The binder covers a largely helical patch on a DUF722 domain-containing protein from Fructobacillus, where hydrophobic side chains lie among acidic and polar ones, with loops at the edges. Nothing here has been made or tested: structures and binding effects alike are predictions.

The target sequence: MADKIDKLFREYFSGELEKNIALRKFELRSAQSADENIGGGRVENVNNEKTKVEGVLIKEYDDQELNLLQARYNAVHDFIVDNDLELVNMLDYYYDERKHYVWTKVARLVFKSERQCQNDRDKAKYRFLLRNTWIS

The starting design, a 73-residue minibinder: QRLKELSPEIQELLARLEAVEGEDVVRSVREFLGPPALGRARRPSTRAGREILIELSRAAREQAEREAEEEQQ

Structure prediction before any mutation:
Amino acid sequence: MADKIDKLFREYFSGELEKNIALRKFELRSAQSADENIGGGRVENVNNEKTKVEGVLIKEYDDQELNLLQARYNAVHDFIVDNDLELVNMLDYYYDERKHYVWTKVARLVFKSERQCQNDRDKAKYRFLLRNTWIS
Amino acid sequence: QRLKELSPEIQELLARLEAVEGEDVVRSVREFLGPPALGRARRPSTRAGREILIELSRAAREQAEREAEEEQQ
């Protein structure tokens, strides 16, 4: 709803962002195969296989939807790699919607109070925003 | 809350971590393996090592949850 950072964290920690990146890459690969079938080749052979791989990589590089998905993934991934592992674990517990953990459970798992966990989450969101103002 | 056994996934992640960071980091990680103590282990110095540690932490947390459920049965 109003908090795009919460939505992004949920998408990252639930695995949905990685899934969507993989799906977009699959769509781009399928579109290239159709194009090559329509175009008809003259000289096939070994070079055709290498050219197909290079063509898919170039198309993925230029695709705006894939670039945006990748930039969002990289922003969260870079943030968590640089953060304290204890904080990352708490965020992983809370934002992975497949687990359905409420704050009481998250707090117990990381041995902190609910209020401390909520404060740490809010501080992390603020620090993430400062590094990634383009997202909000 | 130390793990009672190390899954093949955890063993593979520890091997990957040793290849990237060396024995000293892995020894520290083994000592603190299990939530929440893993955050007290020596922090890997490379990005690849830190990525592996995040994967290892998730695997260790999942193993700890399985072991806790088995004890309640």

Every substitution is in the binder, and each candidate is built from and compared with the incumbent, the best design so far.

Binder P36 sits in a loop and rests against target F111. Could P36M give the binder a tighter predicted hold? No, the hold stays similar, and the starting design remains the incumbent. Methionine keeps F111 and also reaches target N89 and V110, but the cost of ordering a flexible side chain may offset the added contact.

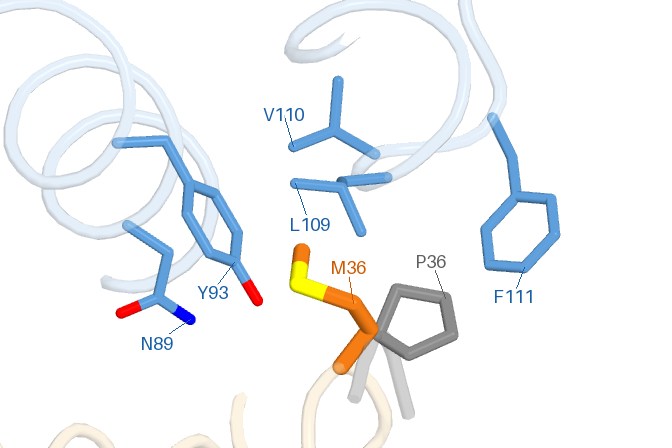
P36M beside target N89, V110 and F111, with the old side chain gray, the new one orange and target residues blue. The close-ups each come from a single predicted structure, whose polar contacts are dashed; the description keeps to bonds found in a majority of the models.

On the binder's third helix, L53 lies against target L85, while R61 contacts target N89, D92 and Y93 and forms a salt bridge with D92. Is L53F+R61K predicted to improve binding, or is it a liability? It is a large liability, and is dropped. No reliable bound arrangement emerges. Phenylalanine may crowd L85, or lysine may be a poor replacement for arginine's broad, flat tip.

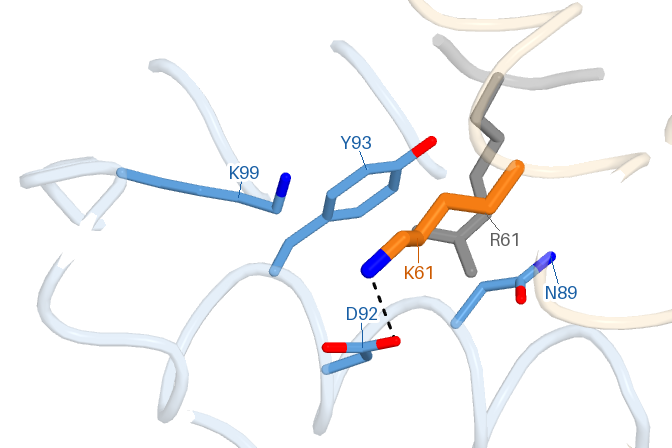
R61K with target N89, D92 and Y93.

Binder P36 touches target F111, loop residue R43 hydrogen-bonds to the backbone of target V81, and R58 on the third helix pairs with target D92, close to the like-charged target R98. Would you expect P36L+R43K+R58N to help the binder engage? No, it should hinder engagement greatly, so the incumbent stays. The model cannot place this candidate with confidence. Giving up both arginines could weaken the polar contacts, but no single substitution can be blamed.

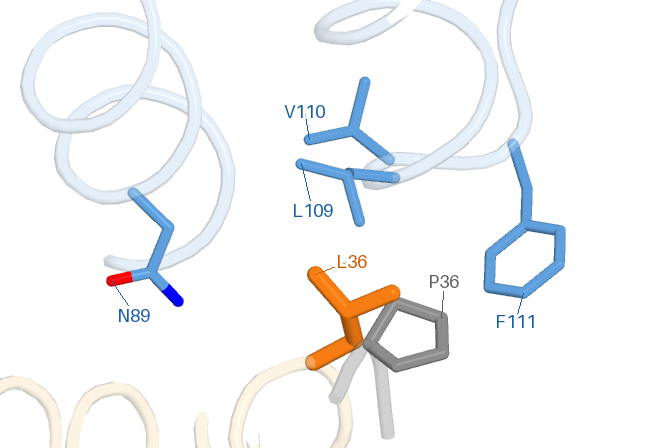
P36L near target N89, V110 and F111.

Binder R50, on the third helix, hydrogen-bonds to the backbone of target V81, and P36 meets target F111. Might P36A+R50K be expected to bind more poorly? No, it should bind better, and it becomes the incumbent. Alanine still touches F111, while lysine lies against V81 without the hydrogen bond. Its hydrocarbon stem may suit valine, or the loop may settle better without proline; the credit is shared.

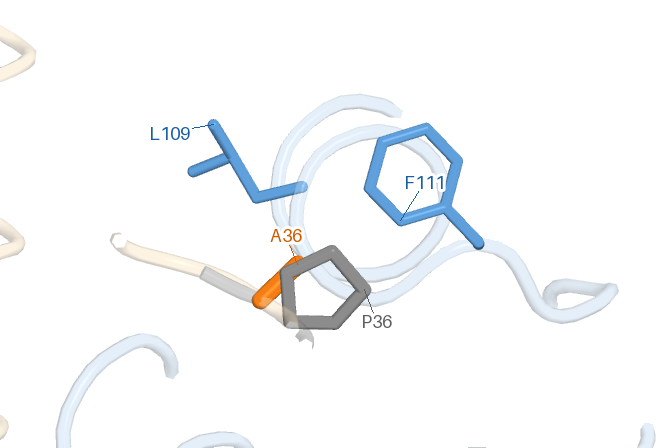
P36A with target L109 and F111.

Say we engineered L53N into the binder, replacing the leucine that leans on target L85. Gain, loss, or no real change in predicted binding? A loss, and leucine stays. Asparagine only grazes L85. With no other substitution involved, the likely reason is that a shorter, polar side chain leaves this hydrophobic spot poorly covered.

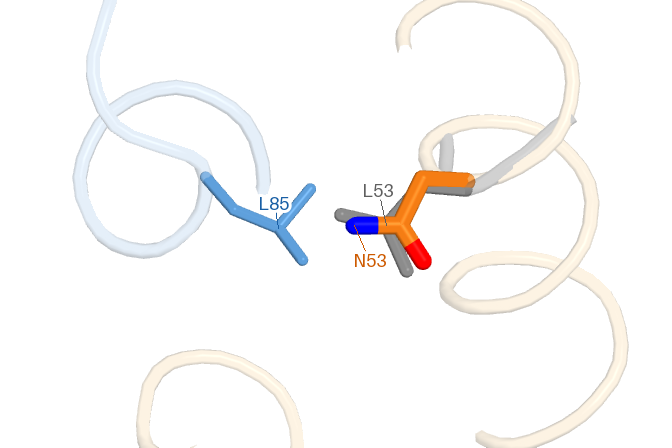
L53N next to target L85.

Binder L38, in the loop, also covers target L85, and K50 lies along target V81. Would the modelled binder bind better or worse after L38R+K50V? Far worse, apparently, so neither substitution is kept. There is no dependable pose to inspect. Arginine would bring charge to a hydrophobic patch, and valine is both short and less comfortable in a helix, so either could be responsible.

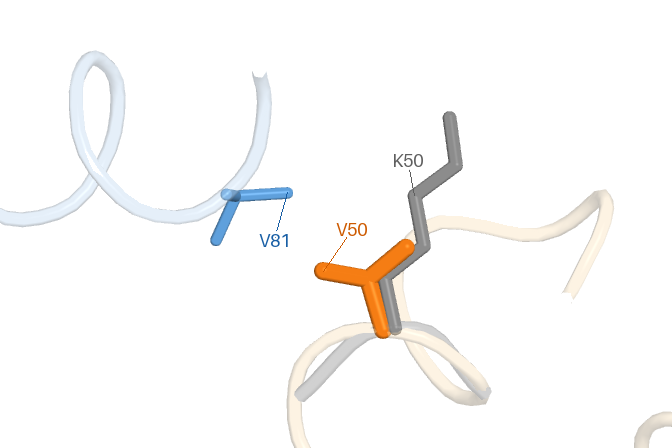
K50V beside target V81, with the variant laid onto the incumbent's pose.

Binder R43 starts out bonded to the backbone of target V81, and R47 on the third helix makes a salt bridge with target D78. Could R43E+R47I tighten the predicted hold? No, it is much looser, and the incumbent stands. The complex is too uncertain to yield contacts. Removing positive charge and adding negative charge plausibly clashes with a stretch of target bearing D78, D82 and D84.

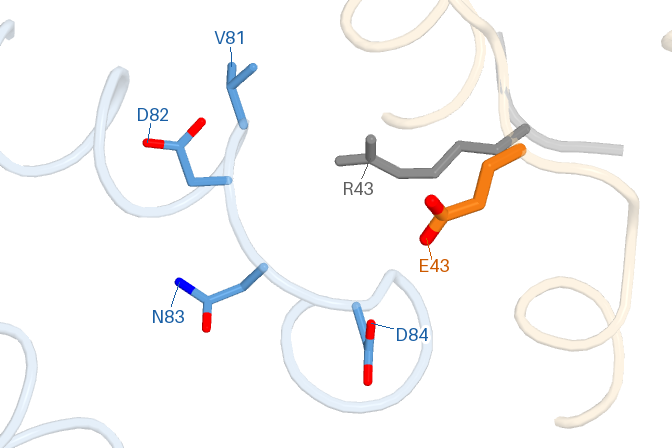
R43E with target V81, D82, N83 and D84.

Binder G39, a loop residue with no side chain, only brushes target L85. Does G39V improve computed binding, or is it a liability? It improves binding and joins the incumbent. Valine nestles against target L85 and E86. This lone substitution probably works by filling space beside the hydrophobic patch, and it may also steady the loop.

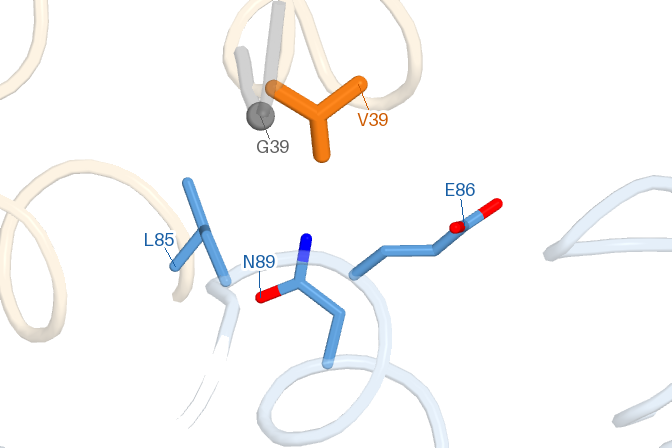
G39V among target L85, E86 and N89.

Binder A36 now touches target F111, and V39 touches target L85 and E86. Would you expect A36P+V39N to help engagement? No, it should hinder it, and the candidate is set aside. Proline keeps F111. Asparagine keeps E86 and gains a hydrogen bond to target N89, but loses L85. The bond may not repay the lost hydrophobic contact, though the returning proline could also contribute.

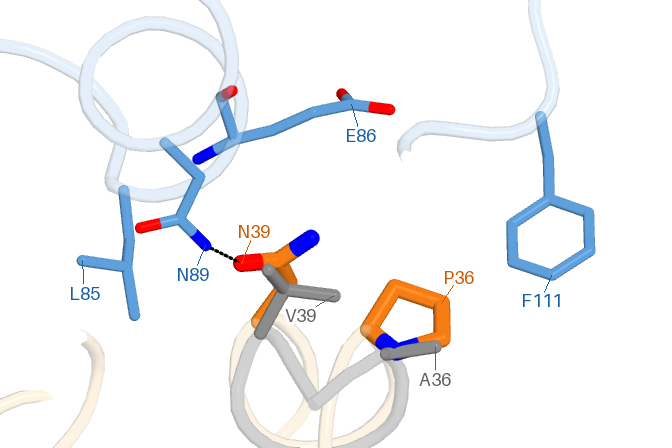
V39N and A36P with target L85, E86, N89 and F111.

Again take binder A36, on target F111, and V39, on target L85 and E86. Might A36P+V39D be expected to bind more poorly? Yes, far poorer binding is expected, and the incumbent holds. Proline still meets F111, but aspartate puts a negative charge near E86. Farther off, binder R58 loses a hydrogen bond to the backbone of target F13 and a salt bridge with target D96. This candidate differs from the previous one only at position 39, so charge repulsion is a likely cause of the steeper fall.

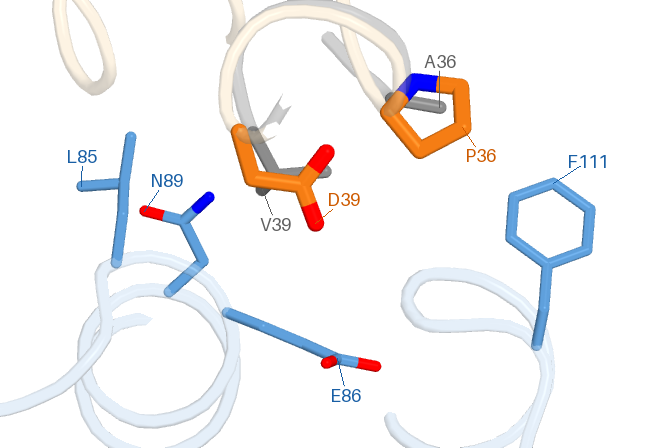
V39D and A36P with target L85, E86, N89 and F111.

Binder V39 contacts target L85 and E86, while R58 bonds to the target's F13 backbone and pairs with its D92 and D96, near its R98. Say we engineered in V39M+R58K. Gain, loss, or no real change in the prediction? A loss, so it is not carried forward. Methionine keeps valine's partners, while lysine gives up arginine's bonds and stays near R98. Those lost bonds could matter, as could methionine's flexibility, and the pair cannot separate them.

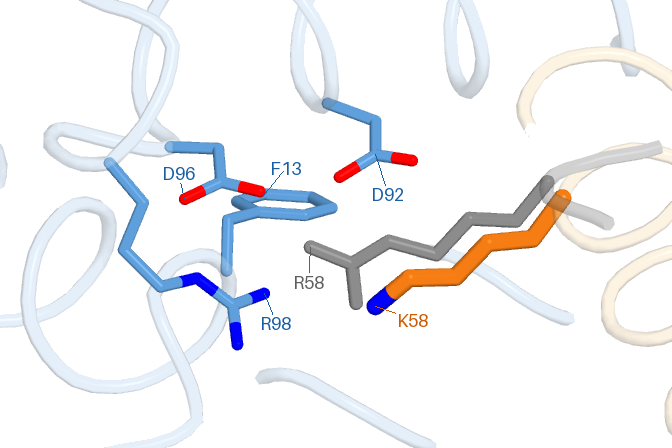
R58K with target F13, D92, D96 and R98.

Binder R43 now just skims target V81, D82 and N83. On the third helix, E51 lies against and hydrogen-bonds to target H77, and S57 touches target L85 and hydrogen-bonds to target N89. Would predicted binding be better or worse after R43Q+E51D+S57L? Much worse, and the incumbent is unchanged. No convincing complex forms in the model. Aspartate may fall short of H77, and leucine is bulkier than serine and lacks its hydroxyl, but these effects are not isolated.

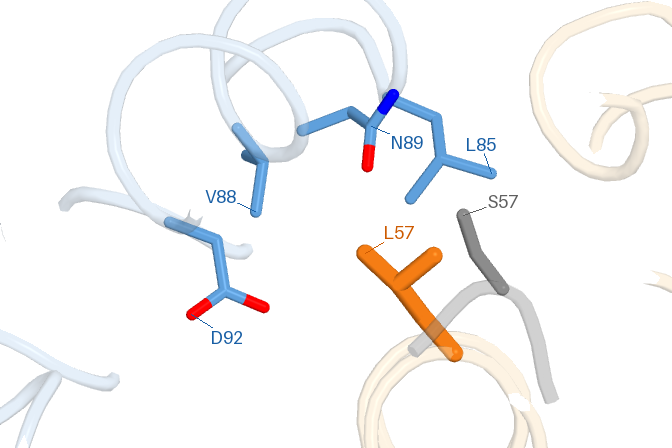
S57L among target L85, V88, N89 and D92.

Binder E65, late in the third helix, forms a salt bridge with target K99 and a hydrogen bond with target Y101. Could E65W give a tighter computed hold? No, a far looser one, and glutamate stays. Tryptophan makes only glancing contact with both residues. A bulky, uncharged ring apparently cannot replace a carboxylate at this polar edge.

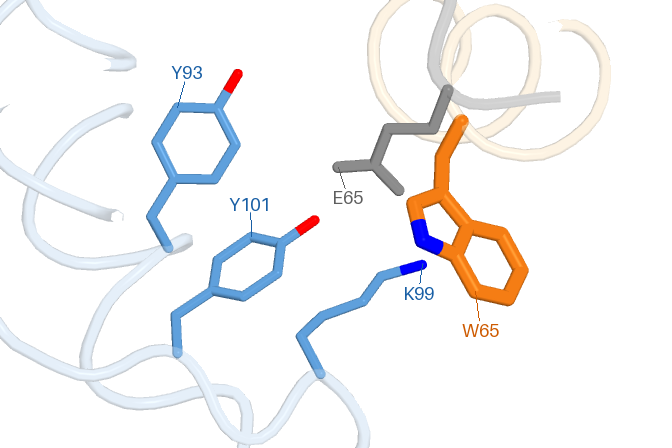
E65W with target Y93, K99 and Y101.

Binder loop residue P35 grazes target N89, V39 rests on target L85 and E86, and R58 bonds to target F13, D92 and D96. Is P35A+V39P+R58K predicted to improve binding, or is it a liability? It improves binding, and all three substitutions enter the incumbent. Alanine lightly touches target Y93, proline keeps L85 and E86, and lysine only brushes D92. The contacts do not explain the gain, though moving a proline along the loop might favor its bound shape. R58K has now appeared in both a loss and a gain, so arginine's bonds there seem dispensable in this setting.

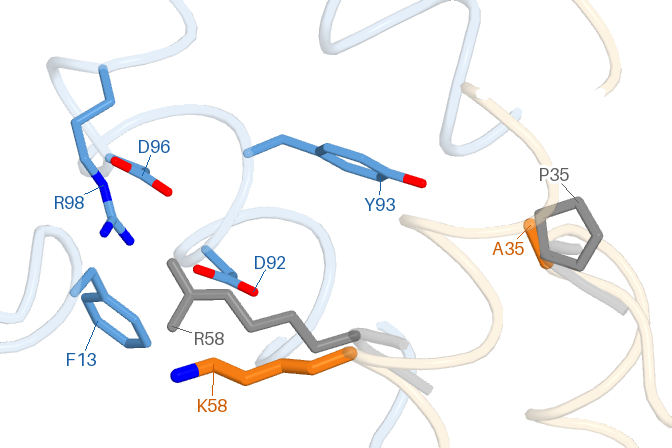
R58K and P35A with target F13, D92, Y93, D96 and R98.

Binder K50 lies on target V81, and K58 is in faint contact with target D92. Would you expect K50M+K58N to help engagement? No, it should hinder it severely, and both lysines stay. The bound position becomes uncertain. Methionine could in principle cover V81, so the loss may reflect reduced positive charge facing an acidic surface, or asparagine weakening the helix.

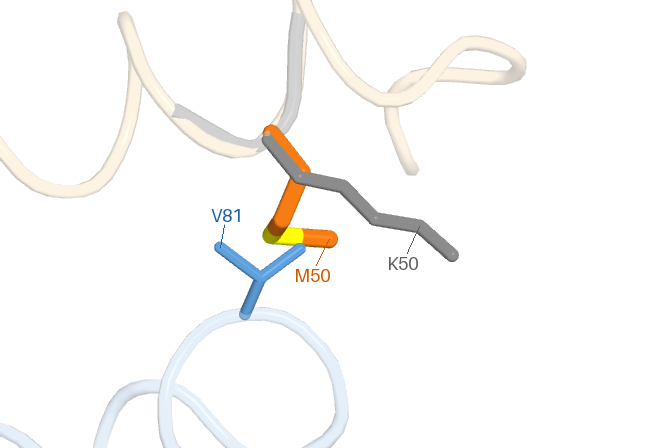
K50M beside target V81, with the variant laid onto the incumbent's pose.

Binder P39 meets target L85 and E86, I54 on the third helix sits among target I80, V81 and V88, and E65 now barely reaches target Y101 and K105. Might P39D+I54R+E65M be expected to bind more poorly? Yes, far more poorly, and it is discarded. No trustworthy pose is found. Arginine would push a charge into a hydrophobic cluster, and aspartate could again repel E86, though neither is tested alone.

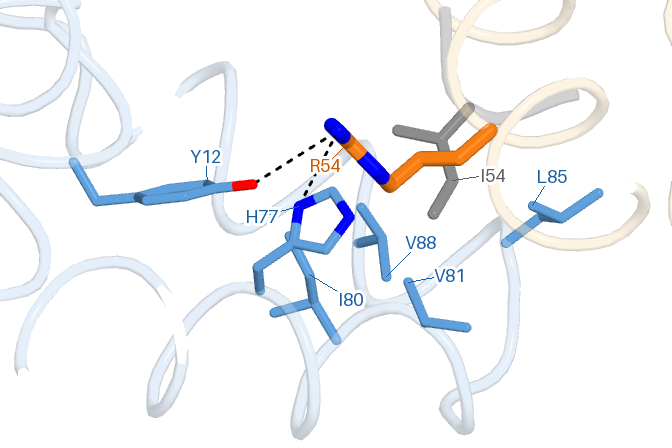
I54R among target I80, V81, L85 and V88.

Binder A36 touches target F111, and R47 pairs with target D78. Say we engineered in A36Y+R47I. Gain, loss, or no real change in predicted binding? A large loss, leaving the incumbent in place. Tyrosine contacts target L109 as well as F111, but isoleucine loses the salt bridge and hardly reaches target V81. Binder R61 also stops packing against target D92. Both candidates containing R47I fare badly, which suggests that the salt bridge matters, although tyrosine's bulk could also shift the binder.

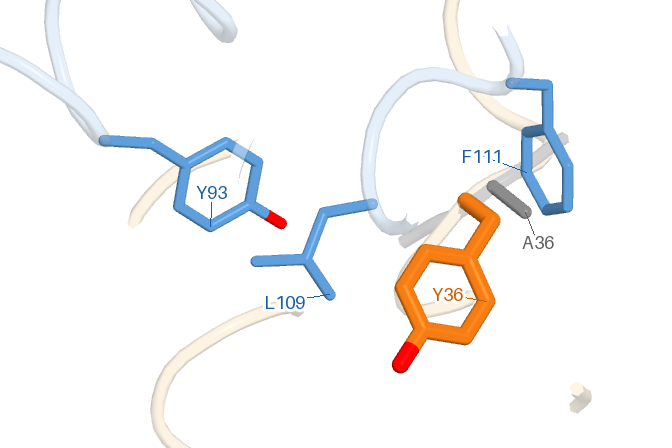
A36Y with target Y93, L109 and F111.

The best design overall carries P35A+P36A+G39P+R50K+R58K relative to the start. It is predicted to bind far better than the starting design, with a confidently modelled interface.

Its sequence: QRLKELSPEIQELLARLEAVEGEDVVRSVREFLGAAALPRARRPSTRAGKEILIELSKAAREQAEREAEEEQQ

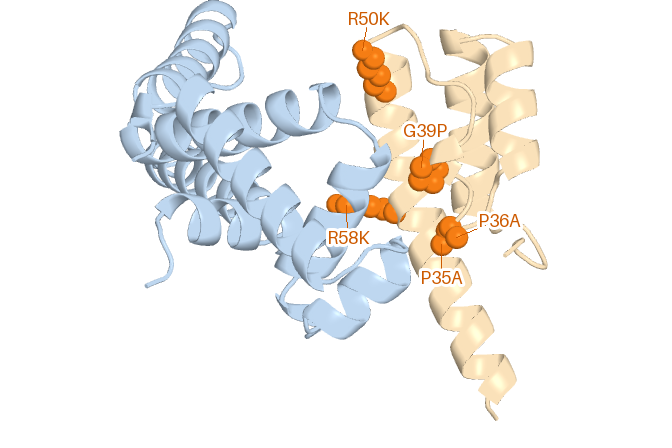
The whole final complex, with the target pale blue, the binder pale orange and the side chains that differ from the start as orange spheres.

The predictions favor a binder that covers the target's I80, V81, L85 and V88 with nonpolar groups: leucines at binder positions 38 and 53, isoleucine at 54, the stem of lysine at 50, and a compact valine or proline at 39. Alanine at 36 suffices for target F111, and larger residues there show no benefit.

Around this core, the favored design matches the target's polar groups. Binder R43, R47 and R61 pair with target D84, D78 and D92 respectively, E51 bonds to target H77, and S57 and R61 bond to target N89. Support for these comes from modelled contacts and combined substitutions, so their individual worth is uncertain. The predictions argue against asparagine at binder position 53, negative charge beside target E86, tryptophan in place of binder E65, and stripping positive charge from the face that meets the target's acidic residues.